User: The target is the C4-type zinc ribbon domain-containing protein from Opitutus sp. ER46: MNQMMLTLLEAQKVLLTNSDPKANTPVIEALRAKVPAPVLAHFLRLVAQHRKGVAEVRNGVCSQCHIRLPASMAAVMVKSDDIHVCEQCGSFLVLADLPSAQPTPAPTAPKTPRARKYSRQLAA

The starting binder is an 80-residue minibinder: QRLDLFRAARNDDALVLELLRFFAKQAPRSMAQIFRHEERWFDRRRRRGEASEEDAEEIVEMAEGYSAELFDRFEAENFQ

Computed backbone of the complex, before any changes:
């Protein structure tokens, strides 16, 4: 799995949920130091349209456009860390089934949910 | 300074498409895919009358940021 794509995937979680340009500027500038200009520009264009710039592939299907990839493309993605782009929607592609290429999410959520993660006393 | 291409691209959609085609031919395969998708995106917006000066400027900045050498070559071949 491509480390550049993992970096973009984390950033898009923020960028897709926050429309404030001033809040997003530090995120974008941090990416500029890590990501080649055409990759970043294309990624940001997709996110600006409220689309995933990086889409996970599950069972051979692009999670942005929901179209099945050609079998040859799916096979190449397993063997290659190169950049892959969906021909249908233009999203960058990452395989969803490679957990060893990504740090385990922080074990901060036990199975016992607690209401305290958003204080009920805090008036919005 | 590269002000001439930036200035020209804001008013010349065909120039923007030519720039993207040039970069798609010169770039390695993985990067060429990006330039081809950007070309299709801009061409669709141009045909629909939706391409903005900002869209053109962003593409020119992307190309320059990728390779100042390729950018200079494109400028030399297209501006006399």
């Amino acid at each position: 799995m491509n480390q550049m794509m993992l970096t973009l995937l984390e950033a898009q979680k923020v960028l897709l949920t926050n429309s404030d340009p001033k809040a997003n500027t530090p995120v974008i500038e941090a990416l500029r130091a890590k990501v080649p200009a055409p990759v970043l520009a294309h990624f940001l264009r997709l996110v600006a349209q409220h689309r995933k710039g990086v889409a996970e592939v599950r069972n051979g299907v692009c999670s942005q456009c929901h179209i099945r990839l050609p079998a040859s493309m799916a096979a190449v993605m397993v063997k290659s860390d190169d950049i892959h782009v969906c021909e249908q929607c233009g999203s960058f592609l990452v395989l969803a089934d490679l957990p060893s290429a990504q740090p385990t999410p922080a074990p901060t959520a036990p199975k016992t949910p607690r209401a305290r993660k958003y204080s009920r006393q805090l008036a919005a | 300074q590269r002000l001439d291409l930036f200035r020209a691209a804001r008013n010349d959609d065909a120039l923007v498409l030519e720039l993207l085609r040039f970069f798609a031919k010169q770039a390695p395969r993985s990067m060429a895919q990006i330039f081809r998708h950007e070309e299709r995106w801009f061409d669709r917006r141009r045909r629909r009358g939706e391409a903005s000066e900002e869209d053109a400027e962003e593409i020119v900045e992307m190309a320059e940021g990728y390779s100042a050498e390729l950018f200079d070559r494109f400028e030399a071949e297209n501006f006399q």

Where do they meet?

Model: Binder helices 3 and 4 face a target helix bearing P38, V39, H42 and R45, along with the target's loop around I83 to G90 and strand residue F92. All structures and outcomes here are a model's predictions, plausible but untested by experiment.

User: Trial 1 swaps binder Q to E at position 33, E to Y at 38, R to K at 40 and E to K at 58. What happens?

Model: A large predicted loss, with no reliable placement of the binder. Originally Q33 touches target V85, R40 pairs with target E87, and E38 and E58 form salt bridges with target R45. Removing both acids may hurt, but no swap is isolated.

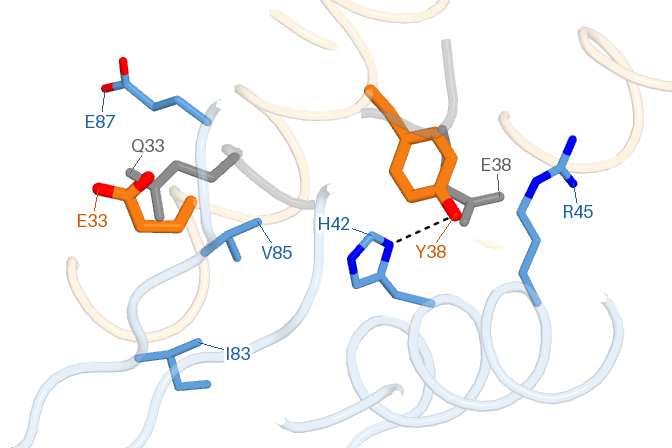
E to Y at position 38 and Q to E at 33 near target H42, R45 and V85, with old side chains gray, new ones orange and target residues blue. Here and below, any dashes link polar atoms that lie close in one sampled model; the discussion ignores those that don't recur across predictions.

User: Trial 2 tries S to E at position 30, I to L at 34, E to D at 38 and R to L at 40.

Model: Another large predicted loss, and the docking is uncertain. The swaps disturb S30 against target I83, I34 in a mostly nonpolar patch, and the salt bridges of E38 and R40, so the blame cannot be assigned.

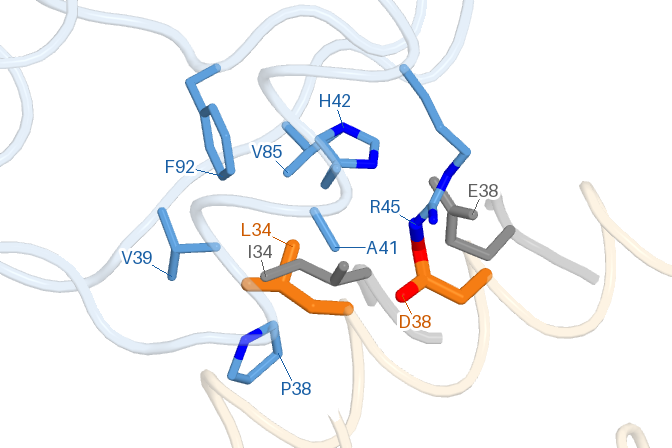
I to L at position 34 and E to D at 38, with target P38, V39, H42 and R45.

User: What about trial 3, I to Q at position 34 alone?

Model: The predicted loss is large. In helix 3, I34 nestles against target P38, V39, H42 and F92, whereas Q34 yields no dependable complex. That patch probably needs isoleucine's branched, nonpolar shape.

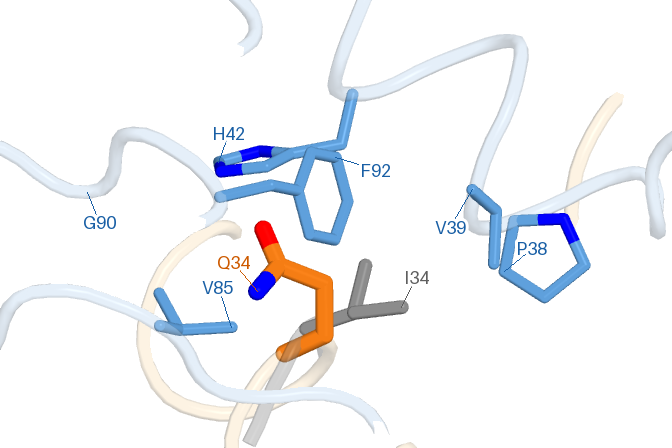
I to Q at position 34, overlaid on the earlier pose near target P38, V39, H42 and F92.

User: Trial 4 is W to R at position 41, in the same helix.

Model: It brings a large predicted loss. W41 lies against target R45; arginine still reaches it but puts two positive charges together, which likely repel. Binder H37 also loses its hydrogen bond to the target's C86 backbone, while Q33 gains one to that of I83.

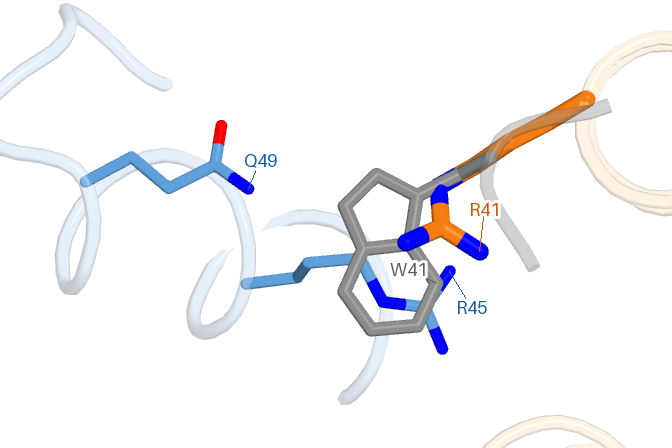
W to R at position 41, beside target R45 and Q49.

User: And trial 5, W to F at position 41?

Model: Also a large predicted loss, without a trustworthy pose. Phenylalanine is uncharged, so repulsion cannot explain both results. Target R45 seems to favor tryptophan's broad, electron-rich ring.

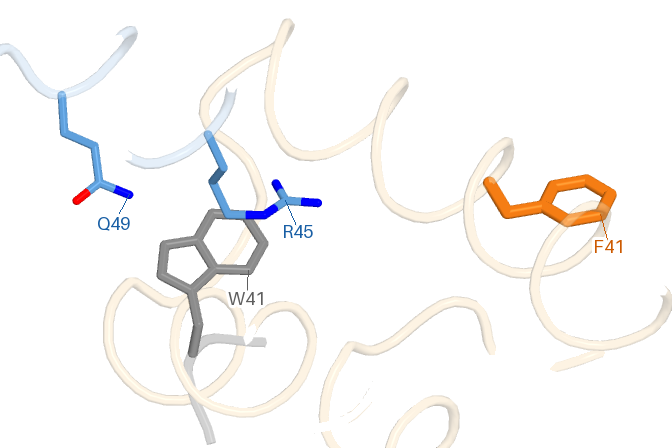
W to F at position 41, overlaid on the earlier pose beside target R45 and Q49.

User: Trial 6 combines Q to Y at position 33, I to M at 34, E to D at 38 and G to A at 65.

Model: Together they give a large predicted loss and no settled binding mode. G65 only grazes target A37, but the others meet target V85, the nonpolar patch and R45. Reshaping I34 is a plausible cause, though not isolated.

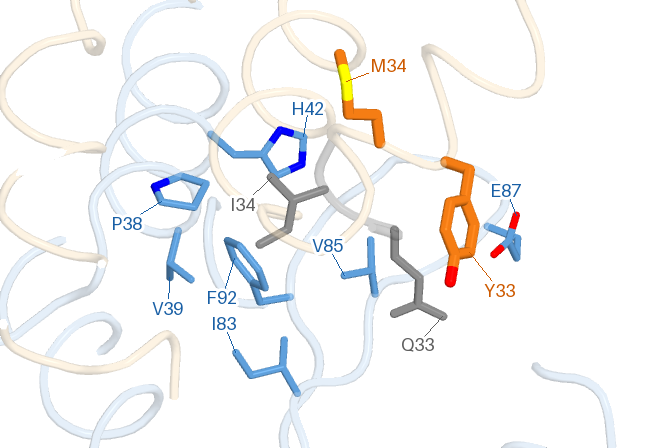
I to M at position 34 and Q to Y at 33, overlaid on the earlier pose near target V39, H42, V85 and F92.

User: How does trial 7 fare, with S to V at position 30, E to L at 38, E to Q at 58 and Y to L at 66?

Model: It shows a large predicted loss, and its placement is unclear. Both acids facing target R45 disappear again, while the side chains touching target I83 and P38 change too. Any of these could contribute.

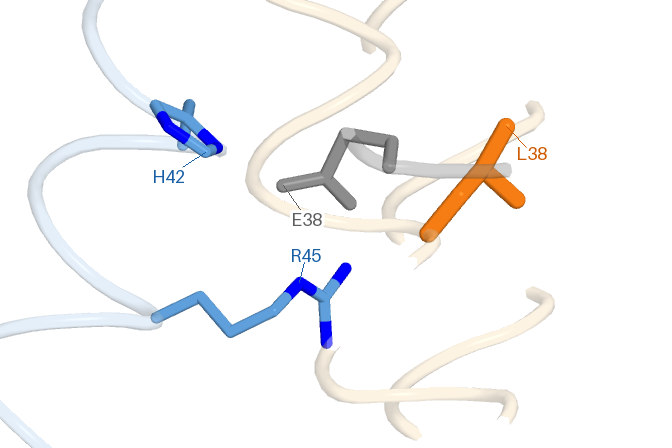
E to L at position 38, overlaid on the earlier pose beside target H42 and R45.

User: Trial 8 makes one swap in helix 4, Y to H at position 66.

Model: The result is a large predicted loss. Y66 rests on target P38, and H66 gives no reliable docking. Proline packs well against aromatic faces, and the smaller, more polar histidine may cover it poorly.

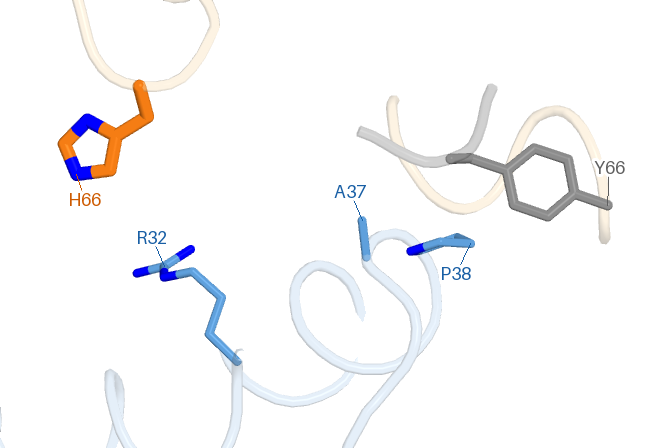
Y to H at position 66, overlaid on the earlier pose near target A37 and P38.

User: Trial 9 changes M to G at position 62, a turn away.

Model: A large predicted loss follows, with the pose in doubt. M62 covers target P38 and A41. Glycine removes that nonpolar side chain and may also loosen the helix.

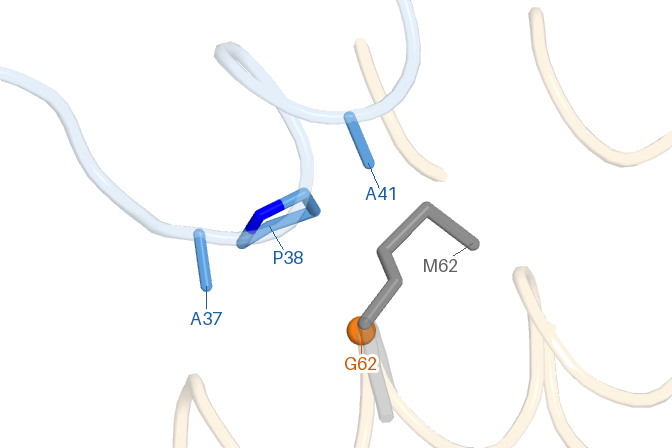
M to G at position 62, with target A37, P38 and A41.

User: Trial 10 changes M to Y at position 31, in helix 3.

Model: This is a predicted gain, and it becomes the incumbent. M31 touches target V39, while Y31 also reaches P38 and I83. The wider ring appears to span the nonpolar surface between the target's helix and loop.

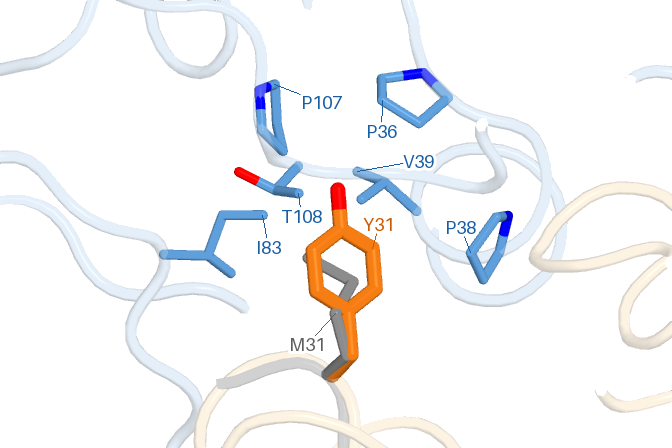
M to Y at position 31, with the old binder overlaid on the new pose near target P36, P38, V39 and I83.

User: What does trial 11, I to T at position 59, do to that incumbent?

Model: It causes a large predicted loss, leaving no credible pose. I59, in helix 4, merely brushes target R45, so contacts do not explain this. It may support the binder's own fold.

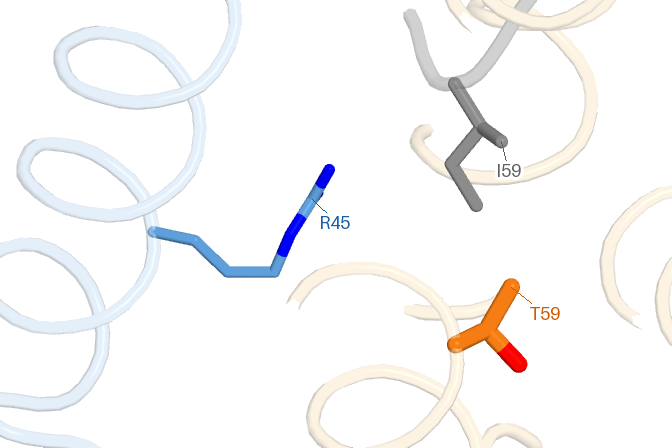
I to T at position 59, overlaid on the earlier pose near target R45.

User: Trial 12 has I to V at position 34, M to Y at 62, S to D at 67 and D to N at 72.

Model: The set is a large predicted loss, with uncertain docking. S67 and D72 have no lasting target contact, so suspicion falls on shrinking I34 or enlarging M62, both against target P38.

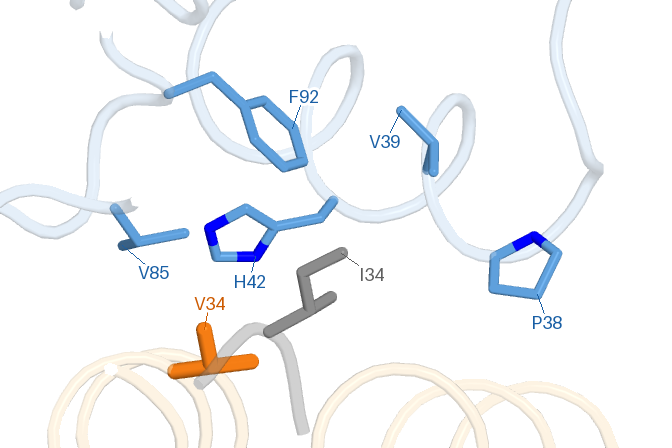
I to V at position 34, with target P38, V39, H42 and F92.

User: And trial 13, R to D at position 29?

Model: The prediction is essentially unchanged, so the incumbent stays. R29, in helix 3, skims target V76, I83 and H84; D29 holds no steady contact, and the pose shifts. Charge here seems to matter little.

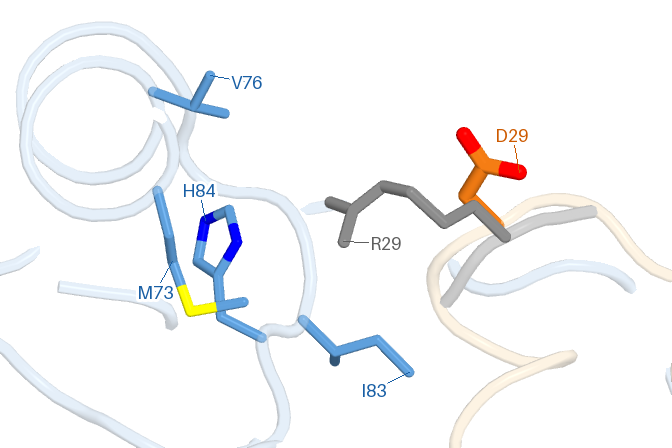
R to D at position 29, near target V76, I83 and H84.

User: Trial 14 repeats W to R at position 41, now with Y31 present.

Model: Again the predicted loss is large. Arginine replaces the ring beside target R45, bringing like charges together, and binder E38 stops packing against R45. Y31 does not compensate.

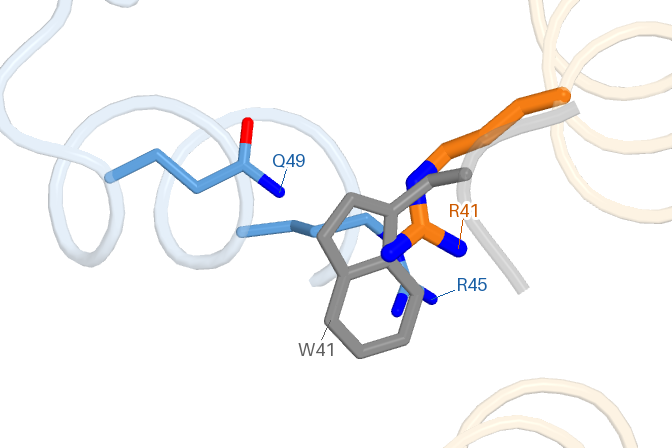
W to R at position 41, with target R45 and Q49.

User: Trial 15 tries R to P at position 29, H to Q at 37, R to Y at 46 and F to M at 79.

Model: A predicted gain, and all four swaps enter the incumbent. H37, in helix 3, touches target V85, E87 and G90 and hydrogen-bonds to the C86 backbone. Q37 keeps V85 and G90, gives up the rest and adds H42. The other new residues make no steady target contact. Flexible glutamine may fit better, but it cannot be credited alone.

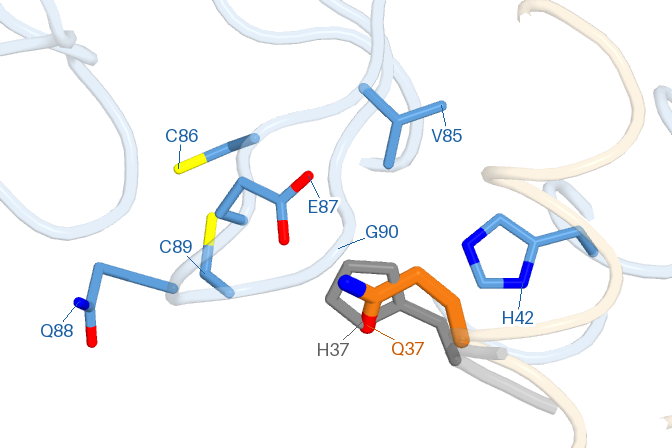
H to Q at position 37, with target H42, V85, C86, E87 and G90.

User: Trial 16 tests E to D at position 38 by itself.

Model: That is a predicted loss, milder than the earlier ones. D38 retains the hydrogen bond to target H42 and the salt bridge to R45, but no longer packs against either, although binder M62 picks up target A37. Glutamate's extra methylene probably supplies useful packing.

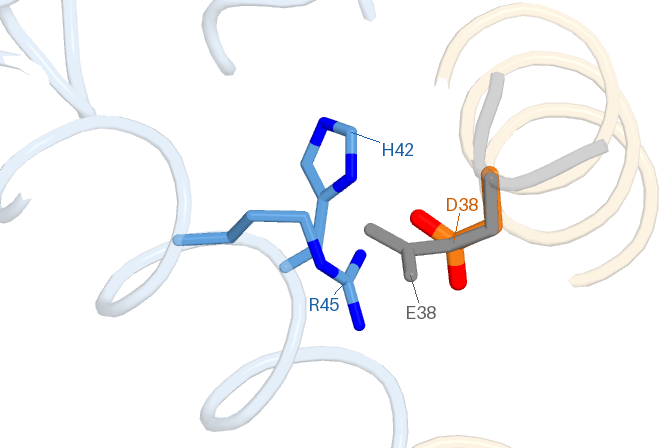
E to D at position 38, beside target H42 and R45.

User: Trial 17 is R to K at position 40.

Model: No real change is predicted, and R40 stays. In the incumbent it hydrogen-bonds to the backbone of target E87, and lysine does the same, so either long donor seems adequate.

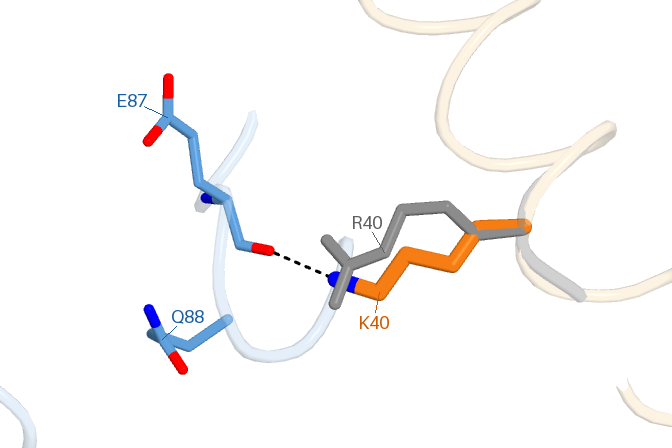
R to K at position 40, with the old binder overlaid on the new pose near target E87 and Q88.

User: Which design is best overall?

Model: The one from trial 15, carrying P29, Y31, Q37, Y46 and M79. It is a large predicted gain over the start, with a confidently modelled interface: QRLDLFRAARNDDALVLELLRFFAKQAPPSYAQIFRQEERWFDRRYRRGEASEEDAEEIVEMAEGYSAELFDRFEAENMQ

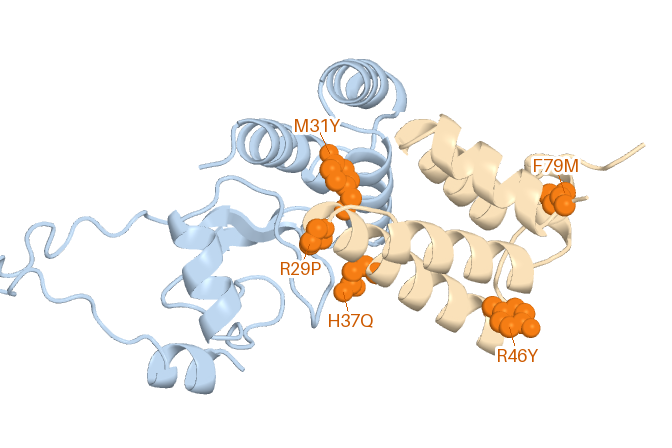
The whole final complex, with the target pale blue, the binder pale orange and side chains that differ from the start as orange spheres.

User: What does this target want from a binder?

Model: The predictions favor nonpolar cover around target P38 and V39, from binder I34, Y31, M62 and Y66, with F35 present but untested. Around target R45 they favor tryptophan at 41 and glutamate at 38, which also hydrogen-bonds to H42. E58 adds a salt bridge, though it is never varied alone. Along the target's loop, the best design uses polar S30, Q33 and Q37, with arginine or lysine serving at 40. Position 29 is tolerant.

They disfavor a positive charge or smaller ring at 41, a shorter acid at 38, glutamine at 34, threonine at 59, and stripping nonpolar bulk from 62 or 66.